Designing a minibinder for an acidic site on an SRPBCC family protein

A lone arginine stands out at this site on an SRPBCC family protein from Actinoalloteichus. The other charged residues around it are mostly aspartates and glutamate, with a few nonpolar side chains scattered among them. Facing this surface is a helical minibinder of 77 residues. Nothing here rests on a binding measurement: every structure and every effect is predicted.

Target sequence: MEHQRRTTDPRDLAPPPEAGTLGLGDDGAWQILFRRHLAHPIDRVWAALSQPEHQREWLPGVRIEVRPGGSVLFDFGDEGSAEGTVAVVEAPTLLEHSWCWSDEPPSTVRWELATAADGGTELVLRHRAVDQGPAADFAVGWHGILDGLRAHLDGGTASTDHAALDVWYRAAAARS

Starting binder: SIEEKIEEVIEFLKAKAKENKQYKWQLRFALRVRRAESEEEREIYAEILIEELEELAERLEDGEAAEEVRAMIELLQ

In silico complex, binder last:
Amino acid sequence: MEHQRRTTDPRDLAPPPEAGTLGLGDDGAWQILFRRHLAHPIDRVWAALSQPEHQREWLPGVRIEVRPGGSVLFDFGDEGSAEGTVAVVEAPTLLEHSWCWSDEPPSTVRWELATAADGGTELVLRHRAVDQGPAADFAVGWHGILDGLRAHLDGGTASTDHAALDVWYRAAAARS
Amino acid sequence: SIEEKIEEVIEFLKAKAKENKQYKWQLRFALRVRRAESEEEREIYAEILIEELEELAERLEDGEAAEEVRAMIELLQ
């Protein structure tokens, strides 16, 4: 029993807006999945993802050379970096690249864009073959990155509470 | 204070991570405690750090390394 406070228990918190999901995928490895609607045409969303000048605006520590064999760097400063290689590019709908965090086994990140019925863009981000240990932390990162992408496209600034996301995604991972 | 104690924990984890990469994970959370901009944020990351250190101590089993990690946990509490 215990005097656990229900209203302050992080595990009982409502999902953050547009939260992703994480858990075991069909291949038995963990995956992270985000689905976002962006109120912008697909070519504009693709430019934000693929062009270096746009990448620098919404992802300051990130560089993706969007071509087959291109290099990938996600630099998080003191916390480390992820490196990878672009495997697939099908403009303006598909970017797939590897993700190698320090000495951990590589995983795969896939960005899929489709024109939505309202003229906007449906974005699906899938990070597959993720080791269970870092999965929640990577989900927090992607959540903030996607908030930043929307803010960039909208001409605003993202307001992402990373600590609250850490609490939520760690609890979500434990339930999986 | 957590601010003084966290520096000792960070130094410990940096030294250990040079010899054993599994300490790098806990180091990330220790750095977030130091960078926290509010007391609430600091408490959140301190709790997460303690949880991660407890799991690390379990993986290290019994021995000097596990006891050193447990000493860091006690320092944070």
């Amino acid at each position: 029993m215990e005097h656990q406070r229900r209203t302050t228990d992080p595990r009982d918190l409502a999902p953050p807006p547009e939260a992703g999901t994480l858990g075991l995928g069909d291949d038995g490895a963990w995956q992270i999945l985000f689905r976002r609607h962006l109120a912008h045409p697909i070519d504009r969303v693709w430019a934000a993802l693929s062009q270096p000048e746009h990448q620098r605006e919404w992802l300051p520590g990130v560089r993706i050379e969007v071509r087959p064999g291109g290099s990938v760097l996600f630099d998080f400063g003191d916390e480390g970096s992820a490196e990878g290689t672009v495997a697939v590019v099908e403009a303006p709908t598909l970017l797939e690249h590897s993700w190698c965090w320090s000495d951990e086994p590589p995983s795969t990140v896939r960005w899929e864009l489709a024109t939505a019925a309202d003229g906007g863009t449906e974005l699906v981000l899938r990070h597959r073959a993720v080791d269970q240990g870092p999965a929640a932390d990577f989900a927090v990162g992607w959540h903030g990155i996607l908030d930043g992408l929307r803010a960039h496209l909208d001409g605003g600034t993202a307001s992402t509470d990373h600590a609250a996301l850490d609490v939520w995604y760690r609890a979500a991972a434990a339930r999986s | 204070s957590i601010e003084e104690k966290i520096e000792e924990v960070i130094e410990f984890l940096k030294a250990k991570a040079k010899e054993n990469k599994q300490y790098k994970w806990q180091l990330r959370f220790a750095l977030r405690v130091r960078r926290a901009e509010s007391e609430e944020e600091r408490e959140i990351y301190a709790e997460i750090l303690i949880e991660e250190l407890e799991e690390l101590a379990e993986r290290l089993e019994d021995g000097e390394a596990a006891e050193e990690v447990r000493a860091m946990i006690e320092l944070l509490q």

That arginine is the target's R170, which lies in a helical stretch with A163, D166 and V167. The binder's helix 3 covers this area through I44, Y45, I48, E51 and E52. The binder's helix 2 presents K21, W25, R28, L31, R32 and R35, mainly to the target's D78 and D103 in loops, E79 and W101 in strands, and helical P134 and D137.

Each step makes substitutions in the best binder so far, called the parent sequence, and is compared with it.

Step 1. Introducing W25R and Q26A into the binder leaves its predicted affinity about the same. In helix 2, W25 rests against the target's P134 and D137. Arginine instead forms a salt bridge with D137 and a hydrogen bond to the backbone of the target's G133, but brings its positive charge close to R170. The binder's R32 also loses its bridge to D137, and its R28 leaves the target's W101, so gains and losses may cancel. Position 26 makes no lasting contact either way. The parent sequence stays.

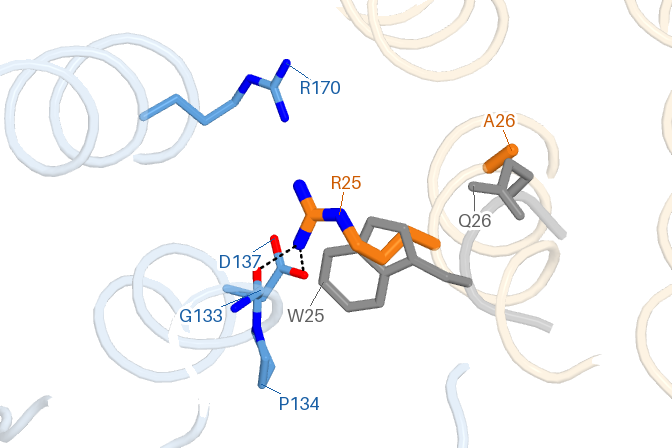
W25R and Q26A near the target's G133, P134, D137 and R170, with old side chains in gray, new ones in orange and target residues in blue. These views use one predicted model apiece and draw its polar contacts as dashes; some don't hold up in repeat predictions, and the text doesn't count them.

Step 2. For this binder, R35Y with E52D is predicted to hinder binding severely. R35 in helix 2 pairs with the target's E79, whereas the uncharged tyrosine finds no regular partner. In helix 3, the shorter D52 keeps the salt bridge to the target's R170. Elsewhere the binder's R32 parts from D137, and its L31 from D78. Losing a positive charge beside an acidic patch is the likelier cause, though the pair cannot be separated. Neither is kept.

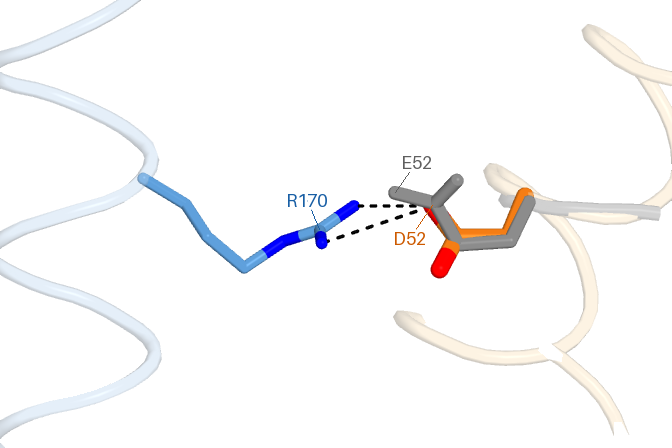
E52D beside the target's R170.

Step 3. Predicted binding by the W25L, F29Y variant surpasses that of the parent sequence. Leucine keeps the contact with the target's D137 and gives up the one with P134. Position 29, also in helix 2, only grazes the target's D137, D166 and R170, with or without the hydroxyl. The binder's E52 now lies more closely against R170, while its I44 leaves V167. A smaller side chain at 25 may let the helices settle better, but the contacts do not clearly explain the gain or assign it to either substitution. Both enter the parent sequence.

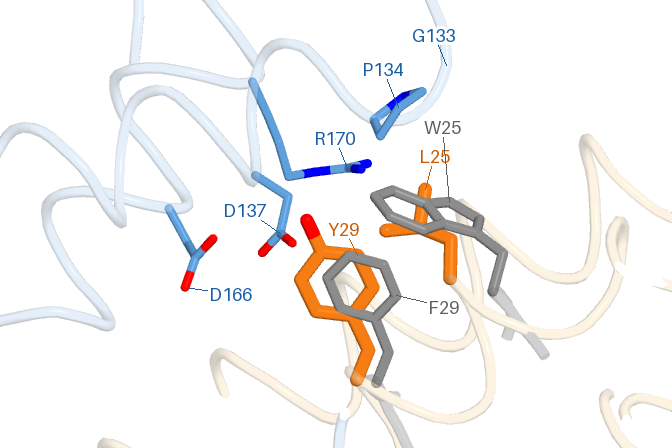
W25L and F29Y with the target's G133, P134, D137, D166 and R170.

Step 4. The substitutions are L31R and E40D, and the binder's predicted hold on the target is looser. L31 in helix 2 lies against the target's D78 and E79. Arginine might seem a natural match for these acids, yet it forms no salt bridge: it touches D78, hydrogen bonds to its backbone and loses E79. Position 40 in helix 3 stays off the interface. A compact nonpolar side chain may fit position 31 better than a long charged one. The parent sequence is unchanged.

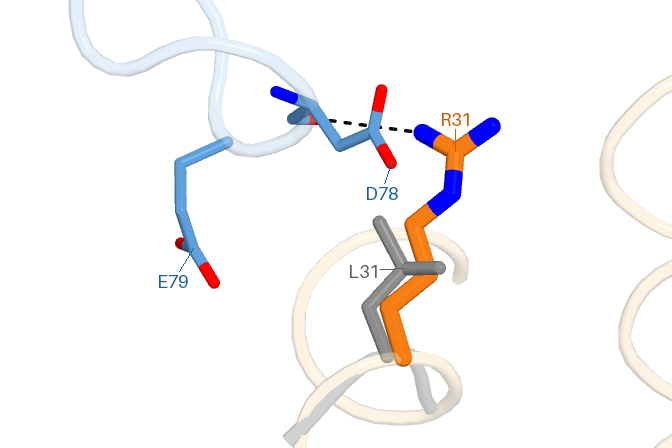
L31R next to the target's D78 and E79.

Step 5. As a variant of the parent sequence, K21P with Y45K is predicted to be a much weaker binder. Proline at 21 still touches the target's D103. The bigger change is in helix 3, where Y45 lies against the target's A163 and D166 and hydrogen bonds to both, reaching A163 through its backbone. Lysine retains only the packing with A163 and, despite its charge, does not pair with D166. The binder's R32 loses D166 as well. The variant is dropped.

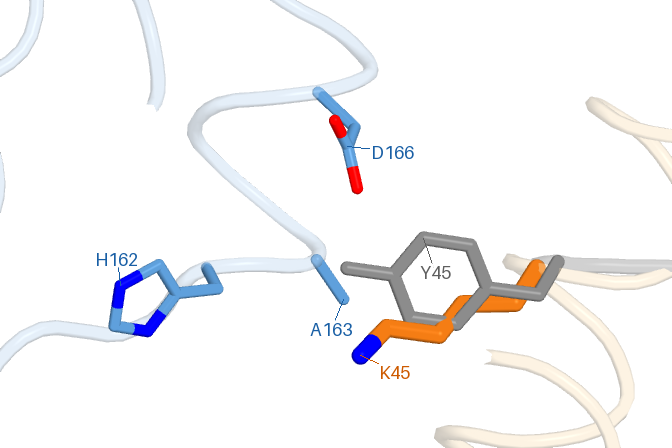
Y45K with the target's H162, A163 and D166.

Step 6. The modelled interface after K21H and Y45K is plausibly far less stable. Histidine also stays against the target's D103, while K45 again forfeits the tyrosine's hydrogen bonds and the binder's R32 again lets go of D166. Seeing the same losses with a different residue at 21 points toward Y45K as the cause. Neither substitution is carried forward.

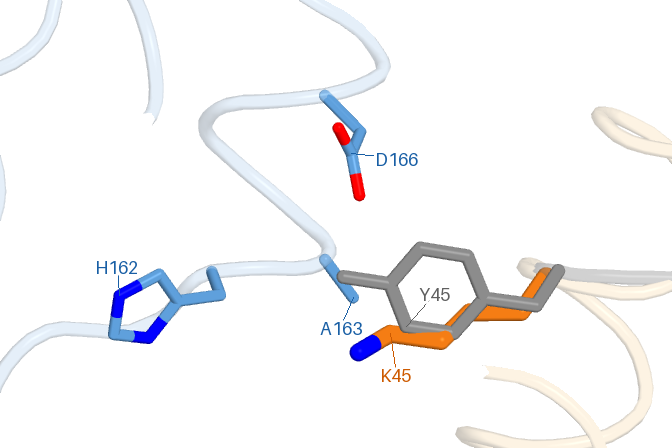
Y45K in this variant, facing the target's H162, A163 and D166.

Step 7. Introducing E43D and Y45I sharply decreases the binder's predicted affinity. Position 43 in helix 3 has no persistent contact before or after. Isoleucine touches the target's A163, but its side chain cannot hydrogen bond and it misses D166. The binder's E41 and I48 move against A163 and D166 respectively, without making up the loss. Nonpolar bulk alone seems a poor replacement for tyrosine, and the parent sequence stands.

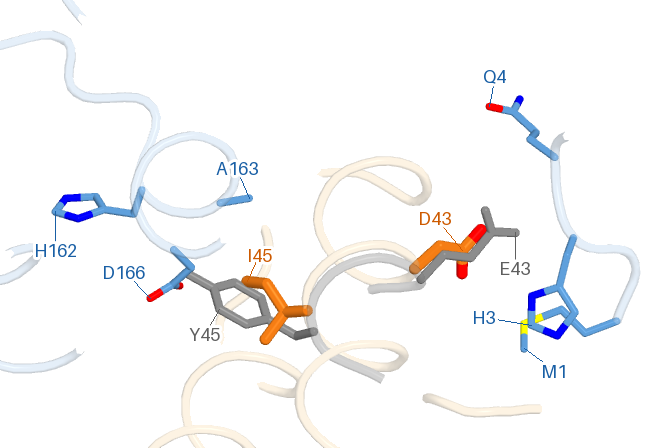
Y45I and E43D with the target's M1, H3, Q4, H162, A163 and D166.

Step 8. For this binder, L25D with E47Q is expected to hinder binding. L25 sits against the target's D137, whereas aspartate loses that contact and merely brushes G133. Position 47 in helix 3 does not engage the target as either residue. Placing an acid near D137 is the probable problem, since tryptophan, arginine and leucine are all accommodated at 25. The pair is set aside.

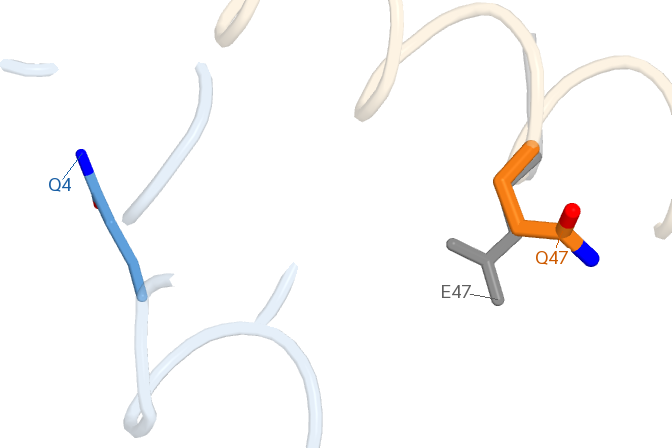
E47Q near the target's Q4.

Step 9. Predicted binding by the R32Y, E47Y variant trails far behind that of the parent sequence. From helix 2, R32 forms salt bridges with the target's E79, D137 and D166, tying together separate parts of the site. Tyrosine lies against E79 and D137 and hydrogen bonds to D137, but offers no charge to this acidic cluster. Y47 reaches the target's R5, and the binder's Y29 gains a hydrogen bond to D166, evidently too little to compensate. Neither substitution is retained.

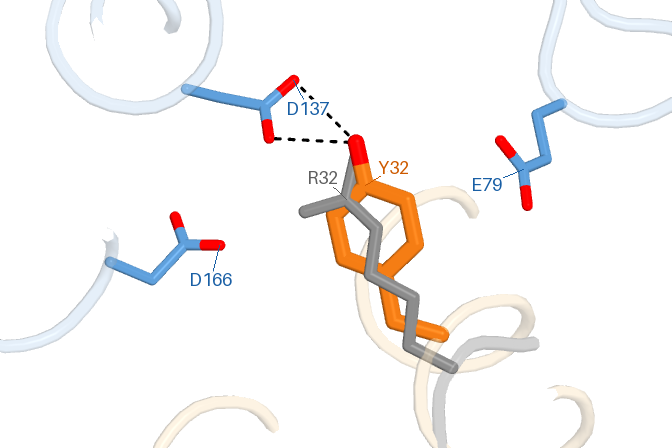
R32Y among the target's E79, D137 and D166.

Step 10. The substitutions are E43D and E47G, and the predicted hold on the target is neither tighter nor looser. Both positions remain out of regular contact, and even glycine, which tends to destabilize helices, is tolerated at 47. This suggests that E43D contributes little to the loss in step 7. The parent sequence remains as it is.

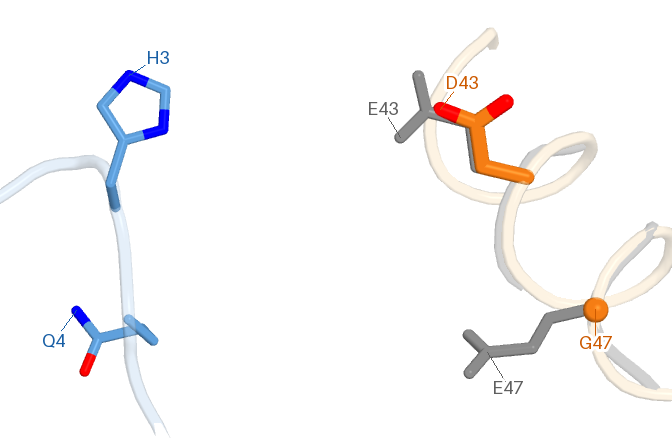
E47G and E43D near the target's H3 and Q4.

Step 11. As a variant of the parent sequence, R32Y with E52A is a weaker binder in the prediction. Y32 again swaps the arginine's salt bridges for contact with the target's E79 and a hydrogen bond to D137. Alanine at 52 hardly reaches the target's R170, but the binder's E55 takes up a salt bridge there, which may cushion the loss of E52. The variant is not kept.

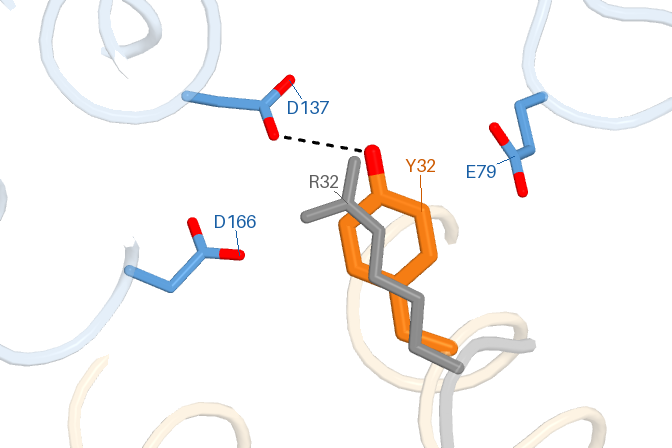
R32Y, from the variant with E52A, beside the target's E79, D137 and D166.

Step 12. The modelled interface after R32Y and E43L is plausibly less stable. Position 43 still stays clear of the target, which leaves the tyrosine as the main suspect. It hydrogen bonds to the target's D137 as before, while the binder's L25 and R28 lose their packing with D137 and E79 respectively. A neutral ring seems unable to do the arginine's job, and the parent sequence keeps R32.

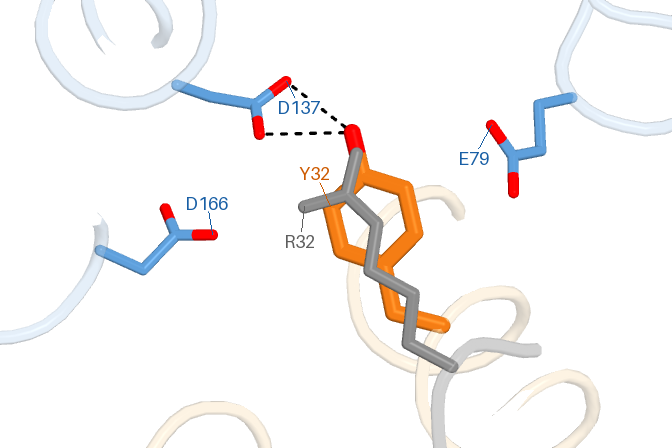
R32Y, from the variant with E43L, beside the target's E79, D137 and D166.

Step 13. Introducing K21P and K24G increases the binder's predicted affinity. Both positions lie early in helix 2, opposite the target's loop around D103. The contact of K21 with D103 fades to a light touch with proline, and the slight contact of K24 with the target's S102 and D103 vanishes with glycine. Nothing new forms, so the contacts do not explain the gain. Proline and glycine may favor a helpful backbone shape near the start of the helix. The result also supports blaming Y45K in step 5. Both substitutions join the parent sequence.

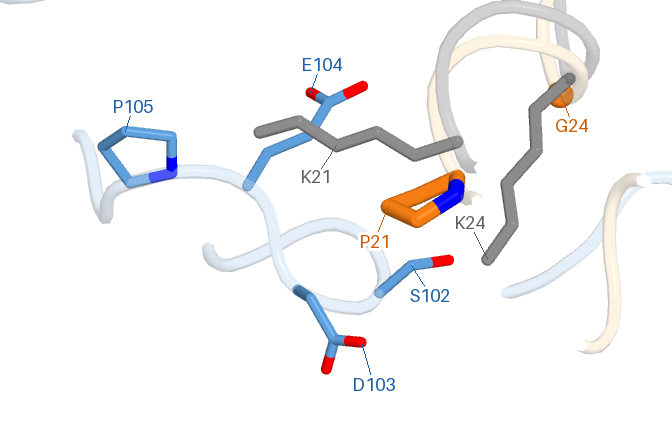
K21P and K24G opposite the target's S102, D103, E104 and P105.

Step 14. For this binder, K14R with L31I is predicted to be roughly binding-neutral. Isoleucine preserves leucine's contacts with the target's D78 and E79, while R14 in helix 1 only skims D78. Together with step 4, this suggests that either branched nonpolar residue suits position 31. The parent sequence does not change.

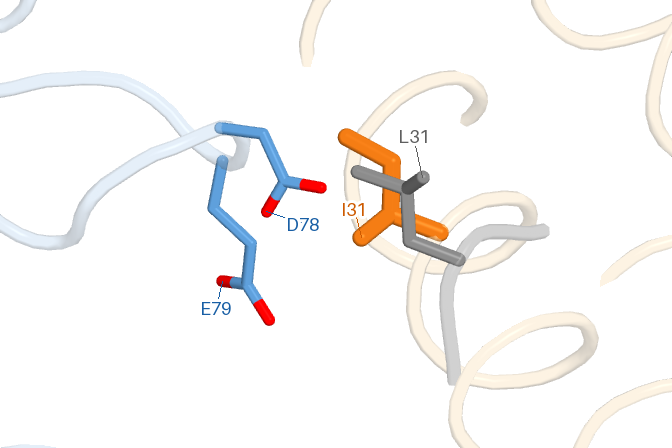
L31I against the target's D78 and E79.

Step 15. Predicted binding by the R32Y, Y45W variant falls far short of that of the parent sequence. The complex cannot be modelled with confidence, so the new side chains have no contacts to interpret. R32 and Y45 both engage the target's D166, and replacing them together may leave too little to fix the binder in place. The effect of tryptophan alone is unknown. The variant is discarded.

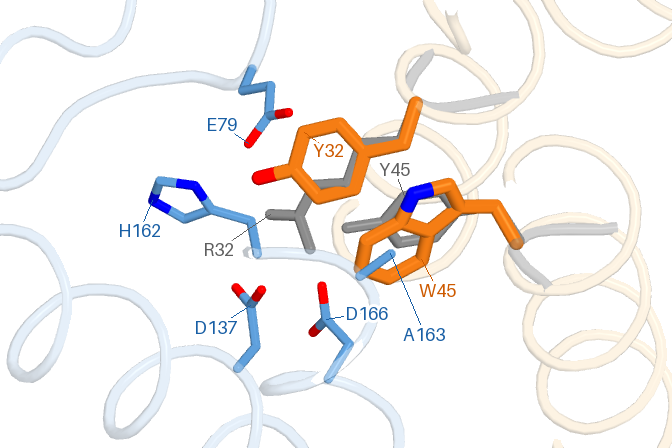
Y45W and R32Y, with the variant laid onto the earlier design's pose, near the target's E79, D137, H162, A163 and D166.

Step 16. The substitutions are E41Q and Y45L, and the predicted hold on the target is much looser. Q41 in helix 3 moves closer to the target's A163, while the binder's I44 loses its contact there. Like lysine and isoleucine, leucine at 45 touches A163 but gives up D166 and the hydrogen bonds, which probably accounts for most of the decline. Neither substitution is adopted.

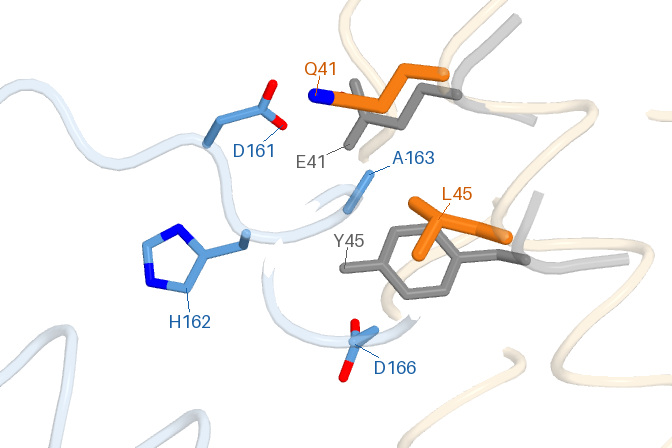
Y45L and E41Q with the target's D161, H162, A163 and D166.

The best design overall is the one from step 13, carrying K21P, K24G, W25L and F29Y. It is predicted to bind far better than the starting binder, and its interface is modelled with confidence.

Final binder: SIEEKIEEVIEFLKAKAKENPQYGLQLRYALRVRRAESEEEREIYAEILIEELEELAERLEDGEAAEEVRAMIELLQ

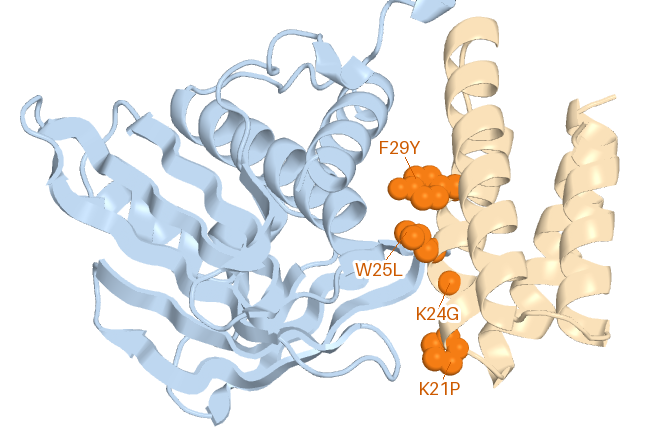
The whole final complex, with the target in pale blue, the binder in pale orange and the side chains that differ from the start as orange spheres.

For this target, the predictions favor arginines on the binder's helix 2 facing the acids: R32 among the target's E79, D137 and D166, R28 by D137 and W101, and R35 by E79. On helix 3 they favor Y45, whose ring and hydrogen bonds engage the target's A163 and D166. The binder's I44 and I48 add packing, and its E51 and E52 answer the charge of the target's R170, though I44, I48, E51 and R28 are never varied. Leucine or isoleucine suits binder position 31, and leucine at 25 does well alongside Y29. Proline at 21 with glycine at 24 is favored, while 43 and 47 appear more forgiving.

The predictions argue against replacing Y45, trading R32 or R35 for a neutral ring, or putting an acid at 25. Even on this acidic surface, added positive charge brings no predicted gain at 25, 31 or 45, so it appears to pay only where the side chain can reach an acid without displacing a useful contact.